# Side-chain swaps in an antibody Fv against frataxin

The target is frataxin from *Spironucleus salmonicida*.

Target sequence: MTYSLQVTSVLNNIQSLVEKALNVDTQLSYGVLQFPANNGQYVLNKQNPTQQLWLSSPVSGPSHFDLVDGKFKRNGVEISDLLKRELGIE

Starting Fv, numbered sequentially along each chain: VH: QVQLVQSGAEVKKPGSSVKVSCKASGGNFRRYLISWVRQAPGQGLEWMGGIDLLLGEANYAQKFQGRVTITADESTSTAYMELSSLRSEDTAVYYCARQPVVPRPGNRDVWGQGTTVTVSS VL: QSVLTQPPSVSEAPRQRVTISCSGSSSKFERMIVNWYQQLPGKAPKLLIYYNNKRASGVSDRFSGSKSGTSASLAISGLQSEDEADYYCAASGKNSKIPVFGGGTQLTVL

Computed backbone of the complex, before any changes:
Amino acid sequence: MTYSLQVTSVLNNIQSLVEKALNVDTQLSYGVLQFPANNGQYVLNKQNPTQQLWLSSPVSGPSHFDLVDGKFKRNGVEISDLLKRELGIE
Amino acid sequence: QVQLVQSGAEVKKPGSSVKVSCKASGGNFRRYLISWVRQAPGQGLEWMGGIDLLLGEANYAQKFQGRVTITADESTSTAYMELSSLRSEDTAVYYCARQPVVPRPGNRDVWGQGTTVTVSS
Amino acid sequence: QSVLTQPPSVSEAPRQRVTISCSGSSSKFERMIVNWYQQLPGKAPKLLIYYNNKRASGVSDRFSGSKSGTSASLAISGLQSEDEADYYCAASGKNSKIPVFGGGTQLTVL
Repeated sequence: MTYSLQVTSVLNNIQSLVEKALNVDTQLSYGVLQFPANNGQYVLNKQNPTQQLWLSSPVSGPSHFDLVDGKFKRNGVEISDLLKRELGIE
Repeated sequence: QVQLVQSGAEVKKPGSSVKVSCKASGGNFRRYLISWVRQAPGQGLEWMGGIDLLLGEANYAQKFQGRVTITADESTSTAYMELSSLRSEDTAVYYCARQPVVPRPGNRDVWGQGTTVTVSS
Repeated sequence: QSVLTQPPSVSEAPRQRVTISCSGSSSKFERMIVNWYQQLPGKAPKLLIYYNNKRASGVSDRFSGSKSGTSASLAISGLQSEDEADYYCAASGKNSKIPVFGGGTQLTVL
């Protein structure tokens, strides 16, 4: 599966997760997902040249996640697990 | 219900080390911070350090840097605090606490019962 | 060194209101998040207030927190004998990973 298909799928899944759990409006356009939470603005941004997904979090700051077996990870931590914890989901 | 159960009281000599355990039962151990807080007799609360189990990162108060090591064993849901080069001033009750990384509605901490460490010659 | 200053003790009659102050020594305190803890005699601390003014789960609305400038306050209305305890403020940065505790305030209900 290509990076472009996988990053789009992950962004759509995160958008759905956030909208259902937090009752906030999100914006997803051209591989950039944005939403307000935790007294700030979350931004997830695809990065085609590095094949990464970049996160700007008002809690954890900037971080870069590598594509590993269909998931975006940093130091073994999947981006969805980090977000669920920061957002209080599940 | 989430509980934190700590190891029993210890009597130690100056210059030795102590390792206190904190076992969690129930809940999502990895999603929280585990903090260690001590309280000397008649004194206030003092944060020593903590560990973020999801990220595997430990942080220490500057006062304890170099003497304290905080670790965890995910398979047993147990956190550990080891304090070395003990002095009489380290006589205290040592608490572990599970805390959310981000406060939100429905928040509460979970605290262990405390472990008394007495340092005497 | 960050220092949180609390009065060592306060007292007030039953059914009255008391406030407990917590003062930061630097302008950085304005950007910090303050929590409040209750410690009953012989017990572990219990979170009362988080994120400056939000009540923790199961905490009575008699407890309220506020923060302005370099000062934070815990208010307890309708004082009861069960409120006799030590109260601590704690402050931390954005991610709550490195808190500093105040010295504590002993509340007596006379």

All structures and binding effects described here are predicted by computation rather than measured at the bench.

## 1. VH Asp52Trp

Swapping Asp52 in CDR-H2 for tryptophan is expected to hurt binding severely. The aspartate forms a salt bridge with Arg85, on a helix of the target, whereas the new design cannot be placed reliably on frataxin. The likely cause is the loss of that charge pairing, perhaps compounded by the bulky indole.

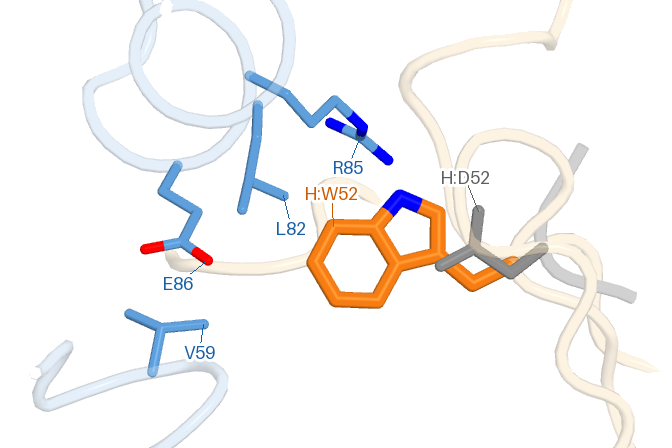
VH Asp52Trp beside target Val59, Leu82, Arg85 and Glu86, with the old side chain in gray, the new one in orange and target residues in blue. Dashes in these pictures mark polar contacts in a single prediction; only those that persist from model to model count as bonds in the text.

## 2. VH Leu54Trp

Predicted binding is reduced when Leu54, also in CDR-H2, becomes tryptophan. Leucine rests against target Val77, Leu82 and Arg85, where a loop meets the helix. Tryptophan is also hydrophobic but yields no dependable model of the complex, suggesting that its broad, rigid ring fits this patch poorly.

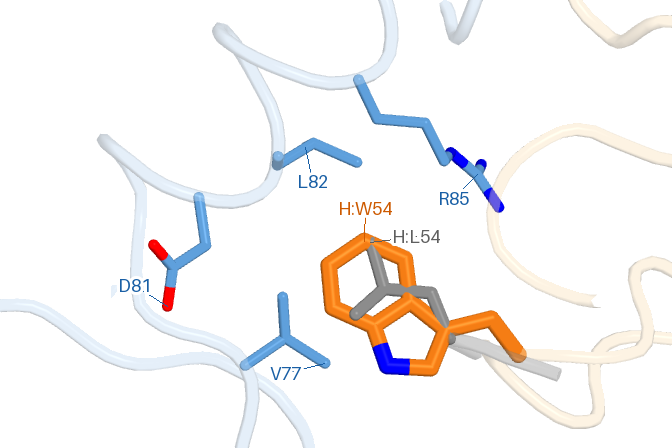
VH Leu54Trp near target Val77, Asp81, Leu82 and Arg85.

## 3. VH Arg31Leu, Asp52Ser and Val102Ile

Together, these three swaps sharply reduce predicted binding. In the parent sequence, Arg31 of CDR-H1 lies against target Arg85, Asp52 pairs with its charge, and Val102 of CDR-H3 contacts target Val59 and Glu86. The new design's position is uncertain. Losing the salt bridge is a plausible cause, but the swaps cannot be judged separately.

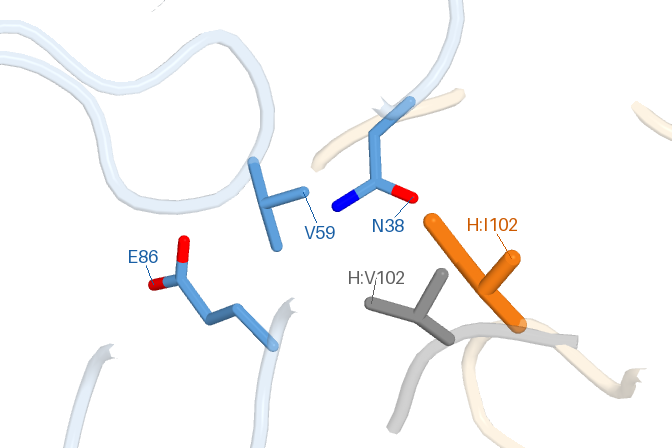
VH Val102Ile laid onto the parent's pose, with target Asn38, Val59 and Glu86.

## 4. VH Leu54Met

Methionine at position 54 is expected to help. It keeps leucine's contacts with target Val77, Leu82 and Arg85 and also reaches Asp81. Its unbranched, flexible side chain probably follows the helix surface more closely while remaining nonpolar. This design becomes the parent sequence.

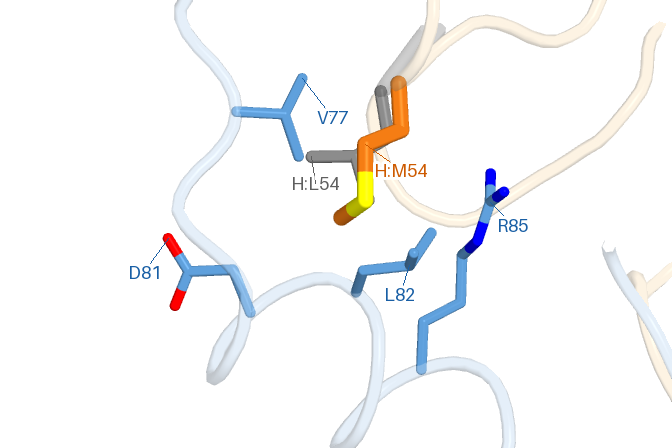
VH Leu54Met among target Val77, Asp81, Leu82 and Arg85.

## 5. VL Lys28Ile

Replacing Lys28 in CDR-L1 with isoleucine leaves predicted binding essentially unchanged. Neither residue makes a lasting contact with frataxin, which probably explains why trading a charge for a hydrophobic group matters so little. The parent keeps its lysine.

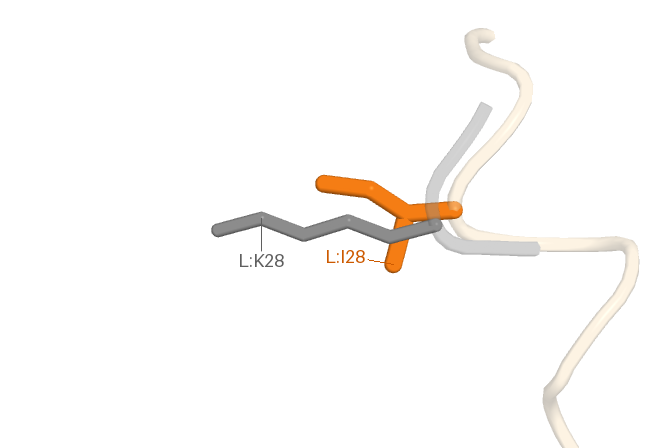
VL Lys28Ile, with no target residue close enough to be drawn.

## 6. VH Met54Asp

Predicted binding falls steeply with aspartate at position 54. Methionine covers target Val77, Asp81, Leu82 and Arg85, but the aspartate design has no well-defined placement. Although Arg85 might seem to invite another acid, a short carboxylate would give up the nonpolar contacts and could be repelled by target Asp81.

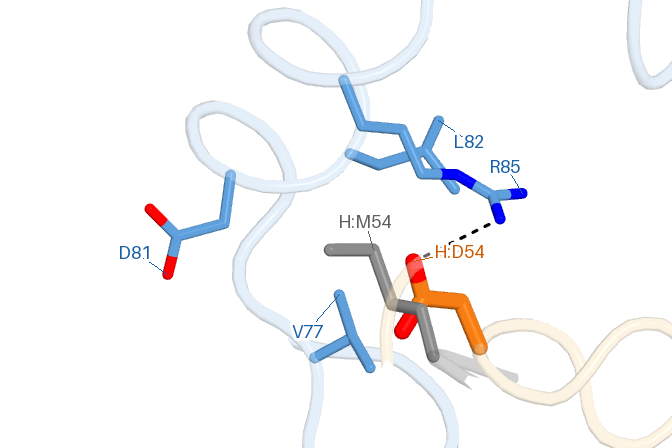
VH Met54Asp near target Val77, Asp81, Leu82 and Arg85.

## 7. VH Arg30Met

The swap of Arg30 in CDR-H1 for methionine is expected to make little difference. In the current parent, Arg30 forms a salt bridge with target Asp81, while methionine only grazes target Arg85. A bridge between VH Glu57 and target Arg74 also disappears. Both pairs therefore seem dispensable here, perhaps because they are exposed to water. The swap is not retained.

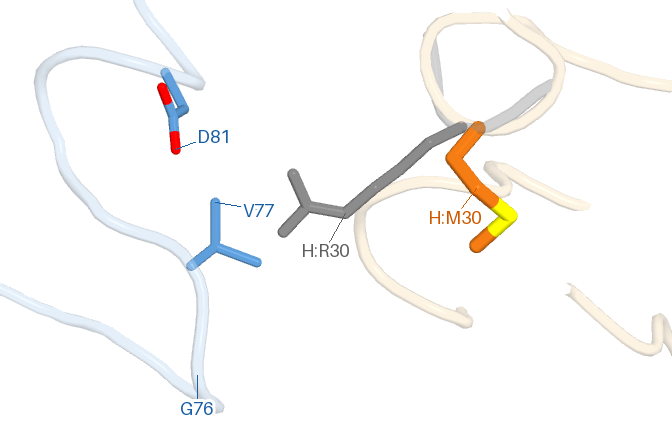
VH Arg30Met beside target Gly76, Val77 and Asp81.

## 8. VH Arg31Met, Leu55His and Arg104Lys

This combination is expected to hurt. Met31 lies against target Asp81 and Arg85 but lacks arginine's hydrogen bond to the backbone of target Ile89. In CDR-H2, Leu55 rests on target Val77, whereas the more polar histidine only skims Val77, Leu82 and Arg85.

In CDR-H3, Lys104 stays against target Leu87 but hydrogen-bonds to Asn38 instead of the Glu86 backbone. The bridge from VH Glu57 to target Arg74 is lost too. Fewer backbone bonds and looser nonpolar contact could both contribute, and no single swap can be blamed.

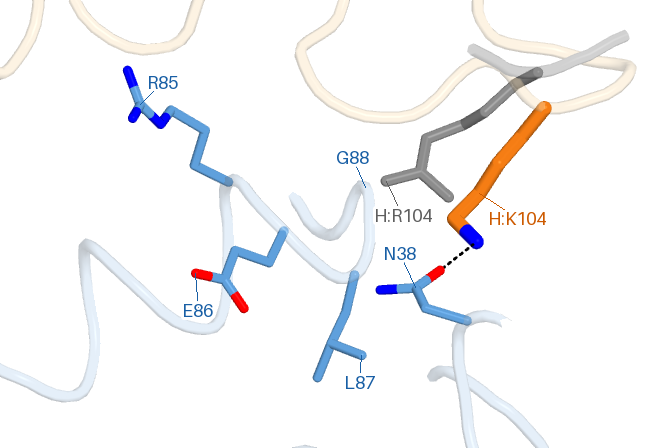
VH Arg104Lys with target Asn38, Arg85, Glu86, Leu87 and Gly88.

## 9. VH Arg30Gly, Asp52Gly and Arg104Leu

Predicted binding is greatly reduced by these swaps, and the Fv has no reliable position on frataxin. They remove the side chains that form salt bridges with target Asp81 and Arg85, along with the one that hydrogen-bonds to the Glu86 backbone. Since Arg30Met was tolerated, positions 52 and 104 are the likelier causes, though neither is isolated here.

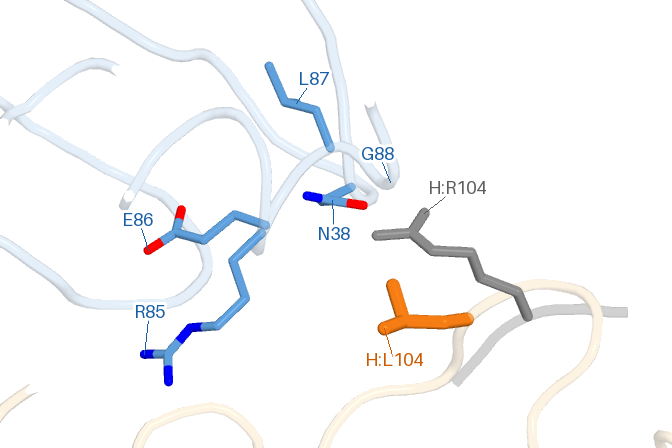
VH Arg104Leu laid onto the parent's pose, with target Asn38 and Arg85 through Gly88.

## 10. VH Met54Phe

Phenylalanine at position 54 is expected to hurt badly. Methionine's fit against target Val77, Asp81, Leu82 and Arg85 gives way to an uncertain complex. Because phenylalanine is thoroughly nonpolar, the problem is probably shape: a flat ring cannot bend along the surface as methionine can.

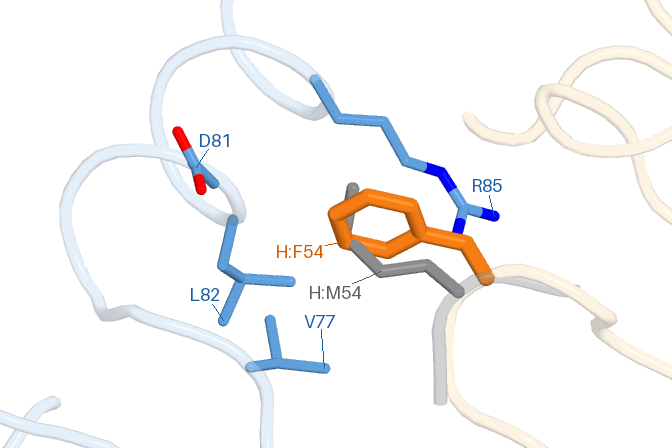
VH Met54Phe near target Val77, Asp81, Leu82 and Arg85.

## 11. VH Met54Tyr

Tyrosine at the same position also brings a large drop in predicted binding. No trustworthy arrangement replaces methionine's contacts with the target helix and Val77, and the hydroxyl offers no apparent rescue. Taken with tryptophan and phenylalanine, this points to a site that suits aliphatic chains better than aromatic rings.

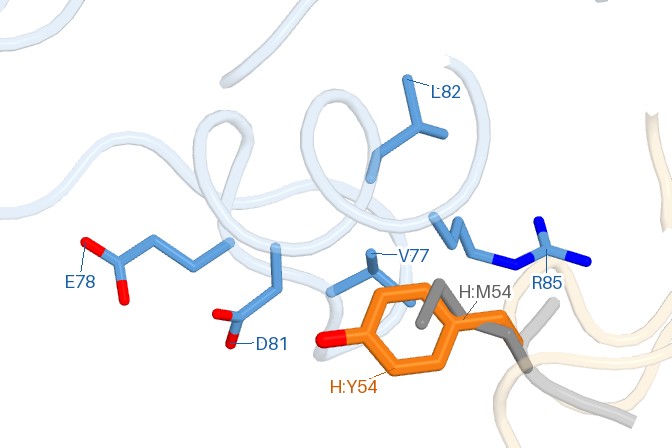
VH Met54Tyr near target Val77, Glu78, Asp81, Leu82 and Arg85.

## 12. VL Lys97Arg

Predicted binding is improved when Lys97 in CDR-L3 becomes arginine. Lysine has no persistent target contact, and arginine sits near the like-charged target Arg85, so the local contacts do not explain the gain. Elsewhere, VH Leu55 now meets target Arg74 and makes a backbone hydrogen bond with Asn75, to which VH Glu57 also hydrogen-bonds. The benefit may come from a small resettling of the Fv against this loop. The swap is carried forward.

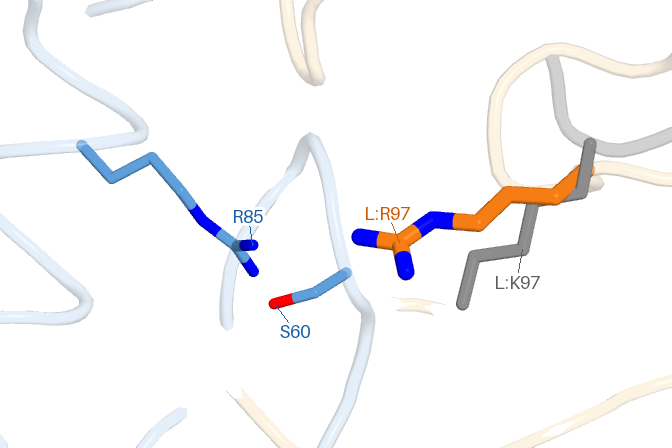
VL Lys97Arg beside target Ser60 and Arg85.

## 13. VH Arg30Gly with VL Lys94Pro and Asn95Gly

These swaps are together expected to help. VH Arg30 by now only brushes target Val77 and Arg85, so glycine gives up little. In CDR-L3, Lys94 lightly touches target Asn39 and Pro58, and proline keeps only the latter contact. Asn95 skims target Ser57, Pro58 and Val59, whereas Gly95 forms backbone-to-backbone hydrogen bonds with Pro58 and Gly61.

Glycine may let the two loops approach more closely while proline stiffens the turn, but the credit belongs to the set. VH Arg31 also gains a backbone hydrogen bond with target Arg85, VH Arg104 reaches Gly88, and VL Arg97 settles against Val59. All three swaps enter the parent sequence.

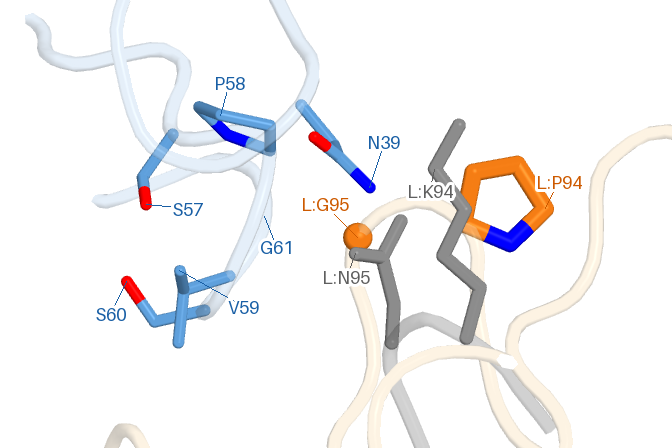
VL Asn95Gly and Lys94Pro beside target Asn39 and the loop from Ser57 to Gly61.

## 14. VH Asp52Met

With methionine at position 52, predicted binding is much reduced. The salt bridge to target Arg85 can no longer form, and the complex becomes poorly defined. As even a flexible replacement fails, the missing negative charge is a better explanation than bulk alone.

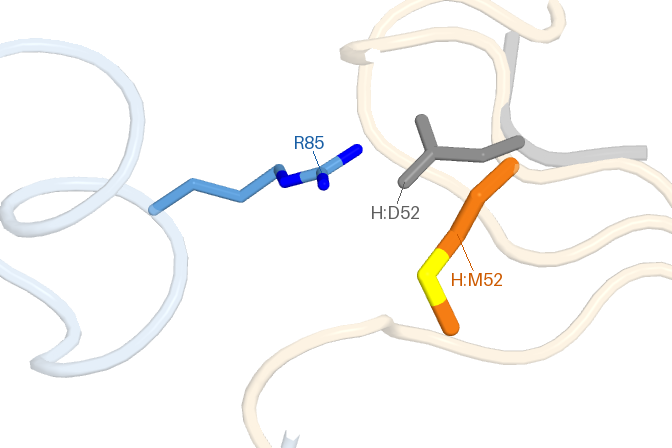
VH Asp52Met laid onto the parent's pose, with target Arg85.

## 15. VH Val102Leu with VL Tyr51Asn and Gly95Asp

This set is expected to hurt substantially. VH Val102 contacts target Asn38, Val59 and Glu86, but leucine retains only Asn38. In CDR-L2, Asn51 replaces tyrosine's glancing contacts with a hydrogen bond to target Asn39. VL Asp95 loses glycine's backbone bonds and merely brushes target Val59, Ser60 and Gly61, while VL Arg97 leaves Val59. A poorer fit around the Val59 loop probably outweighs the new bond, although the individual effects are unknown.

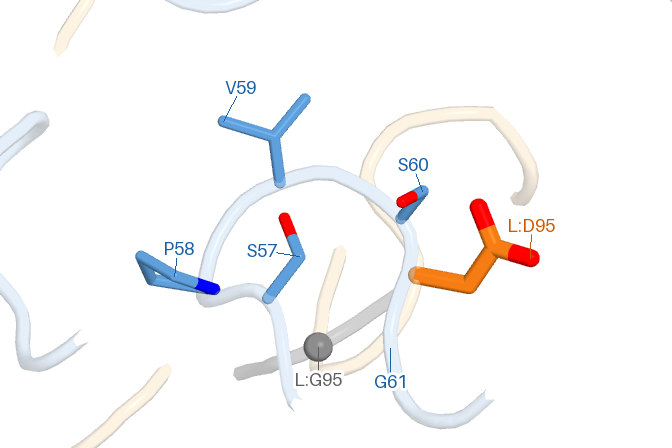
VL Gly95Asp beside the target loop from Ser57 to Gly61.

## 16. VH Leu55Tyr

Tyrosine at position 55 markedly reduces predicted binding. Leucine nestles against target Arg74, Val77 and Leu82 and makes a backbone hydrogen bond with Asn75, while tyrosine keeps only Val77. VH Glu57 loses its bond to target Asn75 and VL Gly95 its bond to Gly61. VH Arg104 leaves target Gly88 and hydrogen-bonds to Asn38. Such scattered changes suggest that the larger ring displaces the Fv, and the parent keeps leucine.

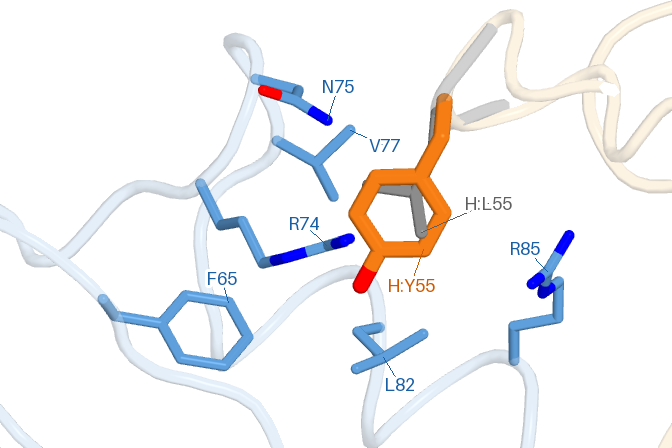
VH Leu55Tyr among target Phe65, Arg74, Asn75, Val77, Leu82 and Arg85.

## What the predictions favor

Design 13 is the best overall, carrying VH Arg30Gly and Leu54Met with VL Lys94Pro, Asn95Gly and Lys97Arg. Its predicted binding is greatly improved over the start, and its interface is modelled with confidence.

Final sequence: VH: QVQLVQSGAEVKKPGSSVKVSCKASGGNFGRYLISWVRQAPGQGLEWMGGIDLMLGEANYAQKFQGRVTITADESTSTAYMELSSLRSEDTAVYYCARQPVVPRPGNRDVWGQGTTVTVSS VL: QSVLTQPPSVSEAPRQRVTISCSGSSSKFERMIVNWYQQLPGKAPKLLIYYNNKRASGVSDRFSGSKSGTSASLAISGLQSEDEADYYCAASGPGSRIPVFGGGTQLTVL

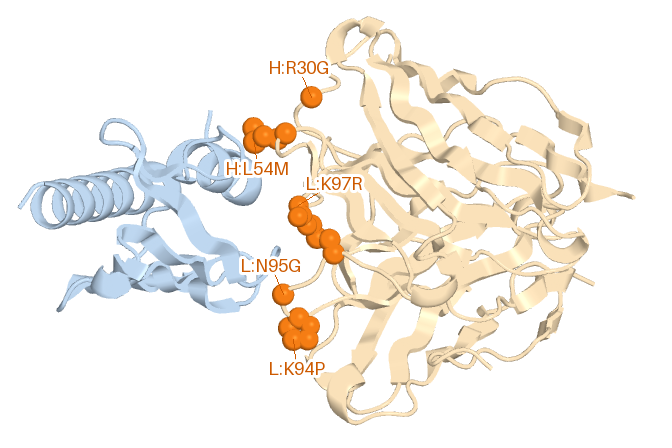
The final complex, with frataxin in pale blue, the Fv in pale orange and the side chains that differ from the start as orange spheres.

The predictions favor a binder centered on target Arg85, with aspartate at VH 52 to pair with its charge and VH Arg31 and Val101 alongside. The neighboring patch of target Val77 and Leu82 prefers aliphatic side chains: methionine at VH 54 and leucine at VH 55. Next to these, VH Glu57 engages target Arg74 and Asn75.

At the end of the target helix, the best model has VH Arg104 hydrogen-bonding to the Glu86 and Leu87 backbone, with compact VH Val102 against Asn38, Val59 and Glu86. The target loop from Pro58 to Gly61 appears to suit glycine at VL 95, with proline before it. Preferences at these positions rest on combined swaps and are less certain. Arginine is favored over lysine at VL 97, possibly indirectly, while VH 30 and VL 28 seem tolerant.

The changes to avoid, on these predictions, are removing the acid at VH 52, placing an acid at VH 54, and putting aromatic rings at VH 54 or 55.